# A nanobody against a Eubacterium DUF4363 family protein

The target is a DUF4363 family protein from Eubacterium, and the sequence used here may be one domain of it.

Target sequence: MKRIWIAVALLIISAGLCTYEQIYIEDFCDKVVYMTEHEDADGIKELWKKKNDVIYIFSEHDMVDDLAVSIEQLDSKSGEKQKEALAEIRALTYAYHENQRITLSNIF

The binder is a nanobody (VHH) of 122 residues, which starts as: QVQLVESGGALVQPGGSLRLSCAASGFTFSTSNLRWYRQAPGKEREWVATILARGSRTAYEDSVKGRFTISRDDARNTVYLQMNSLKPEDTAVYYCAKIVRDPDTGPPYFSWGQGTQVTVSS

This is the structural model for those sequences.
């Protein structure tokens, strides 16, 4: 009886941690997408500096390295080249977000 | 050492279709994200598509969405780009790419294939 309640409590804690992770990632992704749409390259870099450690903790490193390289290259680009780099970052951010979701297609 | 070898480039007419292949070696393919880039004459290389490890997630540049499909065959260590409804503006050298990080040195970098020429012309 008490072991059942301990197991229920652990499931609730695990669900809460998973929910926090999903909210954190979604907030990051939403902000990056917004900044790419408003051509705010400096904002994306500043957001990345603040959050990259936590994003790496929550994520598969290969996908995060893809984002990191694309974001770090923004300084070397201007004009039309920067707009294209922002579009790449936006698309990679969507792919990253979808990759971090727990979905039935990822399980089945 | 990472090796990427593209093939399948050809001359096609507008509206035609073409499938590119990229044979990969020198790394664990099944755990790696792979990309296609293209470079038109006089332009820098531009991102086309990405496929994530495990083959279920893809991302595309806006101008190719709905026309191009990236896929992978982990048994053959090969990534594909199916290109449909080709337009003259798709004319470019197409490159397969992987981001590589040497754990004992600095930042990650691109490893590129040699490229394959796609020409869309009437």
């Amino acid at each position: 009886m008490k072991r059942i309640w301990i197991a229920v409590a652990l499931l609730i804690i695990s669900a809460g941690l998973c929910t926090y992770e999903q909210i954190y990632i979604e907030d990051f992704c939403d902000k990056v997408v917004y900044m790419t749409e408003h051509e705010d390259a400096d904002g994306i870099k500043e957001l990345w500096k603040k959050k990259n450690d936590v994003i790496y903790i929550f994520s598969e490193h290969d996908m995060v390295d893809d984002l990191a390289v694309s974001i770090e290259q923004l300084d070397s680009k201007s004009g039309e080249k920067q707009k294209e780099a922002l579009a790449e970052i936006r698309a990679l951010t969507y792919a990253y977000h979808e990759n971090q979701r727990i979905t039935l297609s990822n399980i089945f | 050492q990472v090796q990427l070898v593209e093939s399948g480039g050809a001359l096609v007419q507008p509206g035609g279709s073409l499938r590119l292949s990229c044979a990969a070696s020198g790394f664990t393919f099944s755990t790696s994200n792979l990309r296609w880039y293209r470079q038109a004459p006089g332009k820098e290389r531009e991102w086309v598509a990405t496929i994530l490890a495990r083959g279920s997630r893809t991302a595309y540049e806006d101008s190719v969405k709905g026309r191009f499909t990236i896929s992978r065959d982990d048994a053959r260590n090969t990534v594909y780009l199916q290109m449909n409804s080709l337009k003259p503006e798709d004319t470019a050298v197409y490159y397969c790419a992987k981001i590589v990080r040497d754990p004992d040195t600095g930042p990650p970098y691109f490893s590129w294939g040699q490229g394959t020429q796609v020409t869309v012309s009437s």

The site lies on the target's helices. It mixes acidic residues, including Asp65, Asp66, Glu88 and Glu98, with nonpolar and aromatic ones such as Val69, Ala91, Leu92, Tyr94 and Ala95. Numbering is sequential along each chain and follows no antibody scheme.

All structures and binding outcomes here are computed predictions, not measurements. Each candidate is made from, and compared with, the best design so far, called the reference.

## The binder's CDR2 and CDR3 loops

Candidate 1 combines p.Arg57Tyr in CDR2 with p.Phe110Leu in CDR3, and predicted binding is weaker. One replacement trades a positive charge for an aromatic ring, while the other removes a ring. Neither this candidate nor the starting design can be placed reliably on the target, so contacts cannot explain the result.

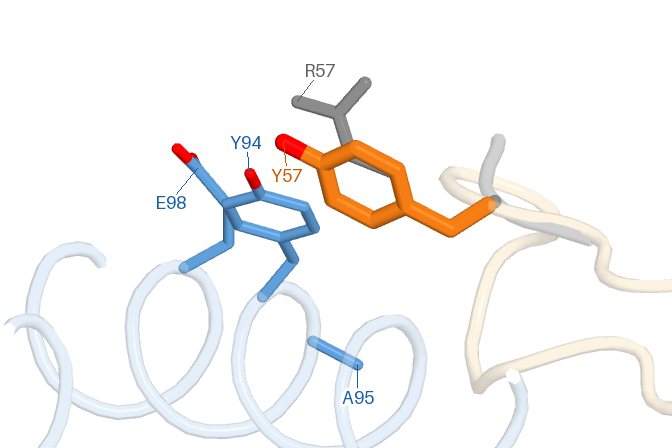
The replacement p.Arg57Tyr near target Tyr94, Ala95 and Glu98, with the old binder laid onto the new pose, the old side chain gray, the new one orange and target residues blue. Each close-up shows one of several predicted models, with close polar atoms joined by dashes; the discussion ignores those that don't recur across predictions.

Candidate 2, with p.Leu52Asn in CDR2 and p.Pro108Thr in CDR3, also has weaker predicted binding. Both positions become more polar, and CDR3 loses a proline's backbone restraint. The binding geometry is still too uncertain to suggest a cause, and the starting design remains the reference.

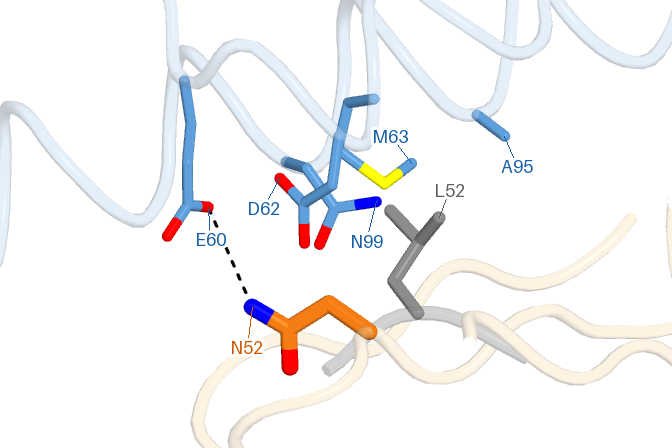
The replacement p.Leu52Asn, with target Glu60, Asp62, Met63, Ala95 and Asn99.

Candidate 3 carries p.Ile99Val in CDR3, and predicted binding is stronger. The nanobody now takes a definite position, with its Val99 resting against target Asp65, Asp66 and Val69. Valine is branched like isoleucine but one carbon smaller, which suggests that room against this helix is limited. This candidate becomes the reference, and Val99 is carried forward.

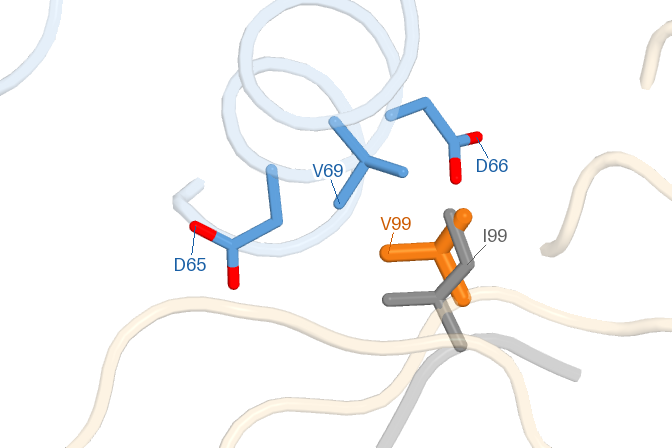
The replacement p.Ile99Val, with target Asp65, Asp66 and Val69.

## The target's acidic side chains

Candidate 4 makes the CDR1 replacement p.Arg35Lys, which leaves predicted binding about the same. Binder Arg35 forms salt bridges with target Asp66 and Glu88, lies against Glu88 and hydrogen-bonds to Ser70. Lysine keeps only the bridge to Asp66, so a positive charge near that aspartate may be what matters most here. The reference retains Arg35.

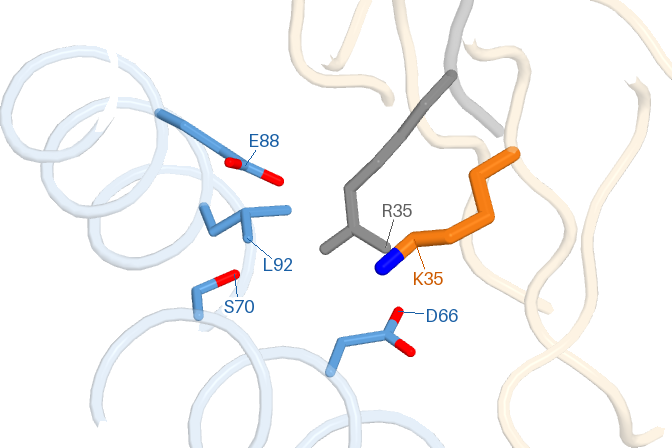
The replacement p.Arg35Lys, with target Asp66, Ser70, Glu88 and Leu92.

With p.Arg57Pro in CDR2, candidate 5 shows essentially unchanged predicted binding. The arginine lies along target Glu98 and pairs with its charge, whereas proline meets target Asn99 and Ile102. Either the salt bridge contributes little or the new packing makes up for it. The replacement is not kept.

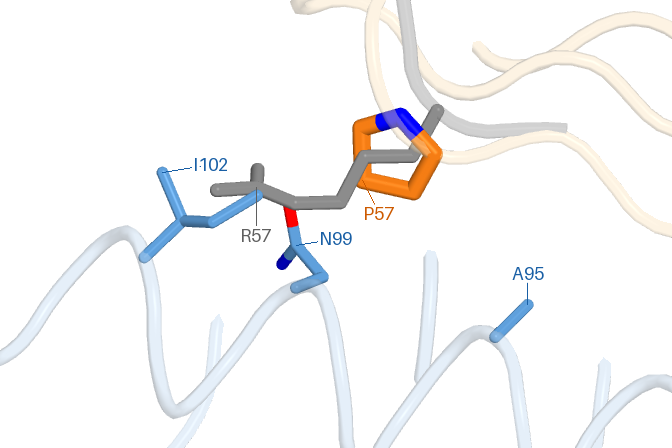
The replacement p.Arg57Pro near target Ala95, Asn99 and Ile102, with the old binder laid onto the new pose.

Candidate 6 introduces p.Arg101Gln in CDR3, and predicted binding weakens. Binder Arg101 sits against target Tyr56 and Asp65, hydrogen-bonding to the tyrosine and forming a salt bridge with the aspartate. With glutamine, the nanobody has no dependable placement. Glutamine can still donate hydrogen bonds, so the missing charge or reach is the likely cause. Arg101 stays.

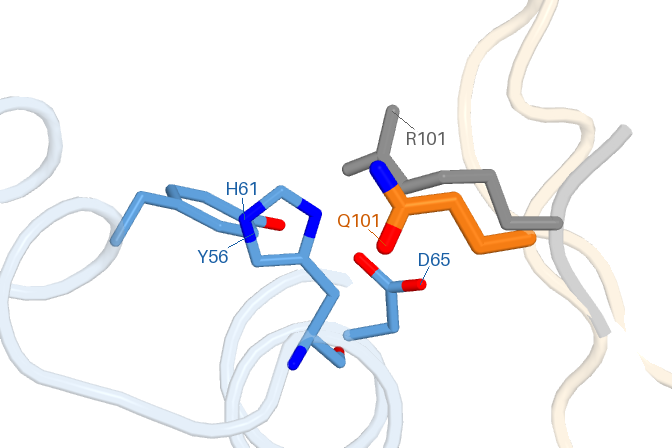
The replacement p.Arg101Gln near target Tyr56, His61 and Asp65, with the variant laid onto the earlier design's pose.

Candidate 7 pairs p.Asn33Val in CDR1 with p.Val99Tyr in CDR3, and predicted binding is much weaker. In the reference, binder Asn33 touches and hydrogen-bonds to target Asp66, which binder Val99 also contacts. Valine at 33 cannot make that bond, and tyrosine at 99 may crowd the helix. The new arrangement is uncertain, and the two effects cannot be separated. Neither replacement is kept.

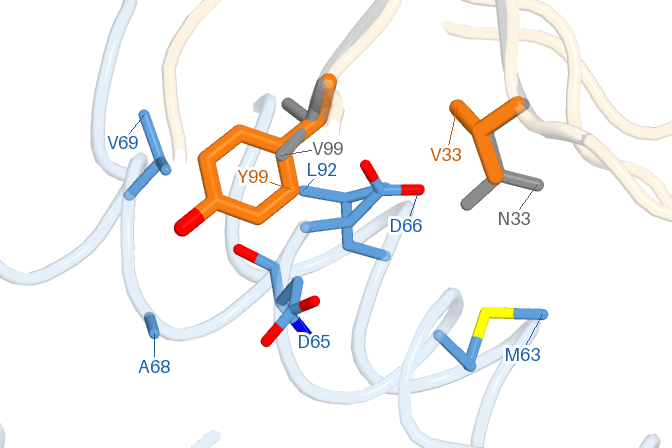
The replacements p.Asn33Val and p.Val99Tyr near target Asp65, Asp66, Val69 and Leu92, with the variant laid onto the earlier design's pose.

## CDR2 and the helix around target Ala91

Candidate 8 brings p.Leu52Trp and p.Ala59Met into CDR2, giving weaker predicted binding. Beforehand, binder Leu52 lies against target Leu92 and Ala95, while binder Ala59 only grazes target Ala87 and Ala91. Both new side chains are larger and may hold the loop off the helix, although the modelled complex is too uncertain to show this. The reference is unchanged.

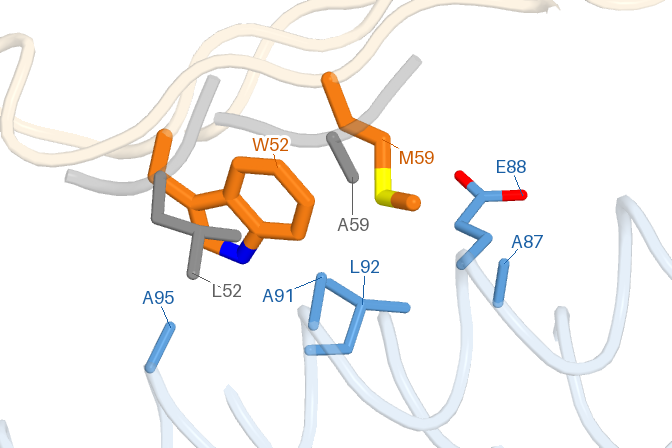
The replacements p.Leu52Trp and p.Ala59Met, with target Ala87, Glu88, Ala91, Leu92 and Ala95.

Candidate 9 combines p.Leu52Val with p.Arg57Tyr, and predicted binding is much stronger. Binder Val52 keeps the leucine's contacts with target Leu92 and Ala95 and adds Ala91. Binder Tyr57 gives up the arginine's salt bridge to target Glu98 and settles against Ala91 and Tyr94. A compact side chain beside a broad ring plausibly suits this surface, where alanines allow a close approach.

Elsewhere, binder Trp47 gains a hydrogen bond to target Glu88, binder Thr50 meets that same glutamate, and binder Ser56 hydrogen-bonds to target Glu98. Binder Glu46 is no longer close to the like charge of target Glu84, and binder Phe110 loses contact with target Gln73. Neither replacement can take sole credit, and Tyr57 also appears in candidate 1, in a different setting and with the opposite outcome. Both are carried forward in the new reference.

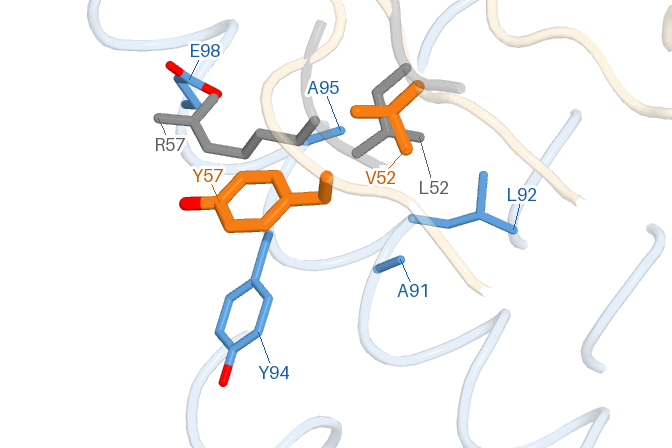
The replacements p.Leu52Val and p.Arg57Tyr, with target Ala91, Leu92, Tyr94, Ala95 and Glu98.

In candidate 10, p.Tyr57Asn makes predicted binding much weaker. The ring's packing against target Ala91 and Tyr94 disappears, and asparagine merely brushes target Glu98, Asn99 and Ile102. The binder also loses the Trp47 hydrogen bond and Thr50 contact with target Glu88, and its Val52 parts from target Ala91. This single replacement suggests that Tyr57 helps seat the surrounding surface, and the reference keeps it.

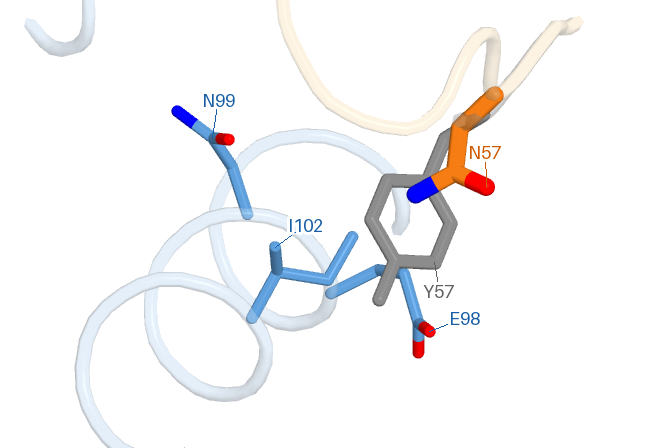
The replacement p.Tyr57Asn near target Glu98, Asn99 and Ile102, with the old binder laid onto the new pose.

Candidate 11 carries p.Val52Tyr and p.Ala59Tyr, and its predicted binding is far weaker. Binder Tyr52 still meets target Leu92 and Ala95 but exchanges Ala91 for Met63. Binder position 59 shifts from target Glu88 to Ala91 and Ala95.

The binder's Arg35 gains a hydrogen bond to the backbone of target Asp66, and its Arg101 gains packing against target Asp65. However, binder Asn33, Trp47 and Thr50 lose their packing against target Leu92, Glu84 and Glu88, respectively. The added rings seem to find room at their neighbours' expense, and neither is kept.

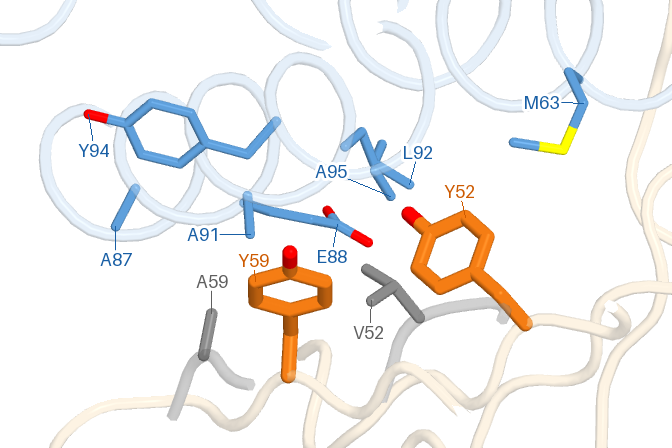
The replacements p.Val52Tyr and p.Ala59Tyr, with target Met63, Glu88, Ala91, Leu92 and Ala95.

For candidate 12, with p.Ala59Arg in CDR2 and p.Pro108Lys in CDR3, predicted binding is again much weaker. Binder Arg59 keeps the alanine's contact with target Glu88, adds a salt bridge to it and reaches Ala87 and Ala91. Binder Lys108 keeps the proline's contacts with target Asp65 and Val69, adding Ala68 and a salt bridge to Glu72. Binder Ala53 also meets target Met63, and binder Lys98 pairs with target Asp62.

These gains do not explain the outcome, but the losses may. Binder Arg35 no longer hydrogen-bonds to target Ser70, and binder Trp47 loses its packing against target Glu84 and its hydrogen bond to Glu88. Removing the proline could also loosen CDR3. The reference stands.

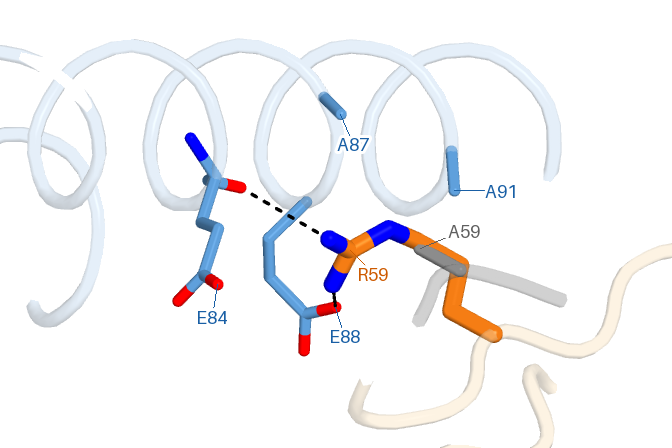
The replacement p.Ala59Arg, with target Glu84, Ala87, Glu88 and Ala91.

## CDR2 and its neighbouring loops

Candidate 13 joins p.Arg35Tyr in CDR1 to p.Val52Trp in CDR2, and predicted binding weakens sharply. Tyrosine cannot reproduce the arginine's salt bridges to target Asp66 and Glu88, and tryptophan may be too large for the valine's place against target Ala91, Leu92 and Ala95. Either could be responsible, and no trustworthy arrangement emerges to tell them apart. Both are dropped.

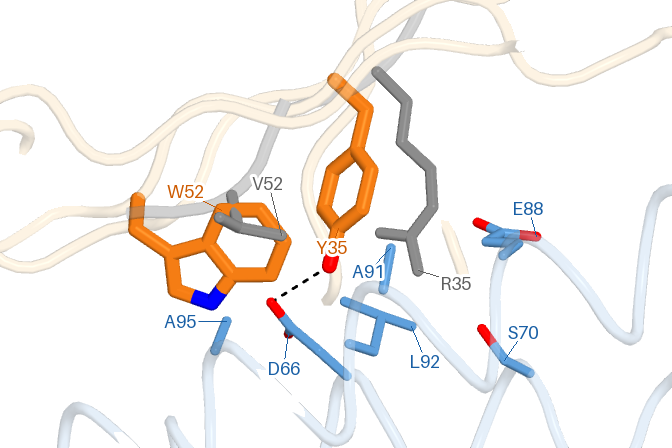
The replacements p.Arg35Tyr and p.Val52Trp, with target Asp66, Ser70, Glu88, Ala91, Leu92 and Ala95.

Candidate 14 has p.Tyr57Met in CDR2 and p.Tyr109Glu in CDR3, and predicted binding is weaker. Methionine contacts target Ala91 and Tyr94 as the tyrosine does, and binder Arg101 gains packing against target Asp65. Binder position 109 has no consistent target contact before or after, so the contacts leave the result unexplained. A flexible chain may fit less well than a ring, or extra negative charge may be unfavorable near an acidic site. Neither replacement is kept.

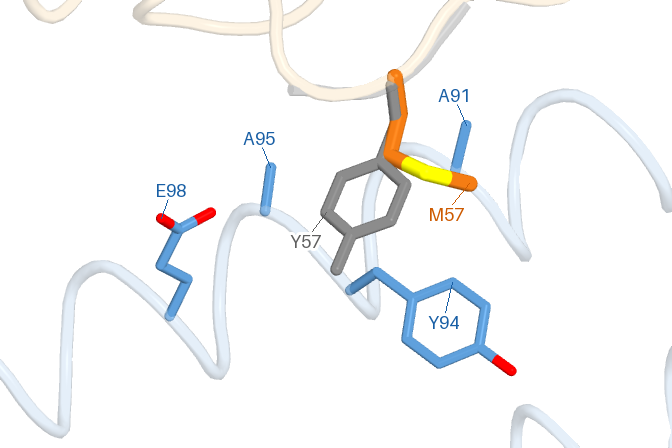
The replacement p.Tyr57Met, with target Ala91, Tyr94, Ala95 and Glu98.

Candidate 15 places p.Ser56Arg in CDR2, with no appreciable change in predicted binding. The serine's hydrogen bond to target Glu98 gives way to a salt bridge and packing with the same residue. The cost of ordering and desolvating a long charged side chain may offset the added attraction. The reference keeps Ser56.

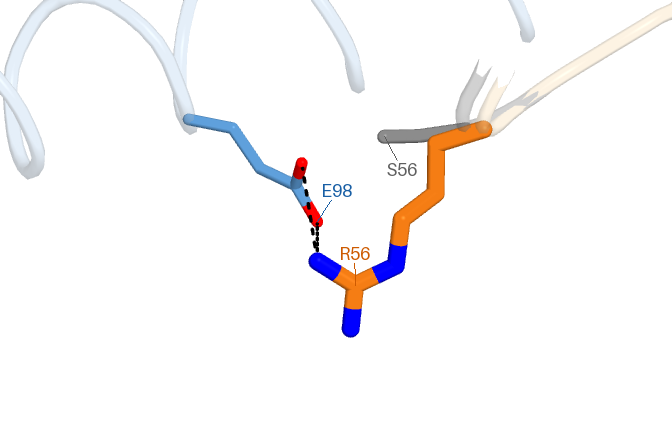
The replacement p.Ser56Arg, with target Glu98.

Candidate 16 combines p.Val52Met in CDR2 with p.Val99Ile in CDR3, and predicted binding is much weaker. In the reference, binder Val52 fits against target Ala91, Leu92 and Ala95, and binder Val99 against target Asp65, Asp66 and Val69. With both enlarged, the nanobody's position becomes uncertain. The return to isoleucine probably contributes, given candidate 3, while methionine's share is unknown. Both valines stay.

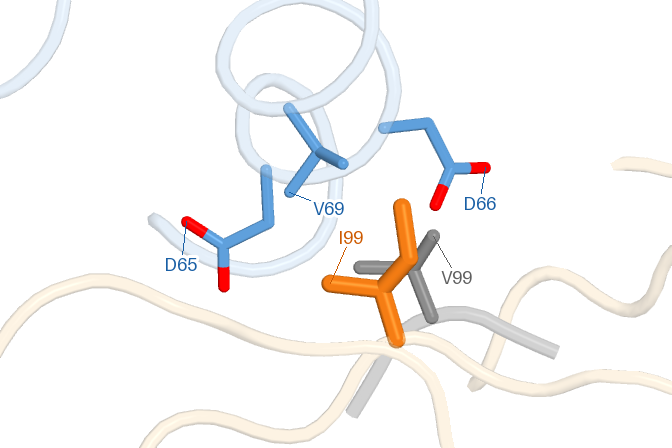
The replacement p.Val99Ile, with target Asp65, Asp66 and Val69.

## The whole interface

The best design overall is candidate 9, which carries p.Leu52Val, p.Arg57Tyr and p.Ile99Val. Its predicted binding is much stronger than that of the starting design, and its interface is modelled with moderate confidence.

Final sequence: QVQLVESGGALVQPGGSLRLSCAASGFTFSTSNLRWYRQAPGKEREWVATIVARGSYTAYEDSVKGRFTISRDDARNTVYLQMNSLKPEDTAVYYCAKVVRDPDTGPPYFSWGQGTQVTVSS

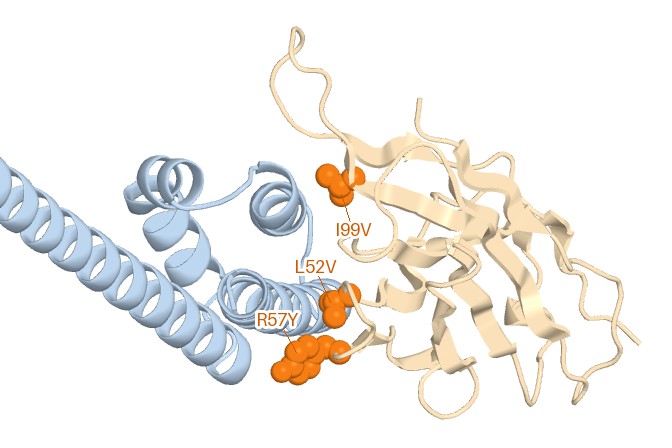
The whole final complex, with the target pale blue, the binder pale orange and the side chains that differ from the start as orange spheres.

The predictions favor compact nonpolar side chains at binder positions 99 and 52, facing target Val69 and Leu92 respectively, and tyrosine at binder position 57 against target Ala91 and Tyr94. Single replacements support Val99 and Tyr57. The case for Val52 is less direct, because that position only ever changes alongside another.

Toward the acidic residues, the predictions favor binder Arg101 at target Asp65 and a positive side chain at binder position 35, where arginine and lysine fare alike. The final model also has binder Asn33 hydrogen-bonded to target Asp66, and binder Trp47 and Thr50 to target Glu88, although none of these is tested alone.

The changes to avoid are a small polar residue such as asparagine at binder position 57, loss of the arginine at 101 and, on the evidence of paired replacements, added bulk at 52, 59 or 99. Candidates that add salt bridges show no gain in predicted binding, so this target appears to favor a close fit that preserves the existing polar contacts over extra charge.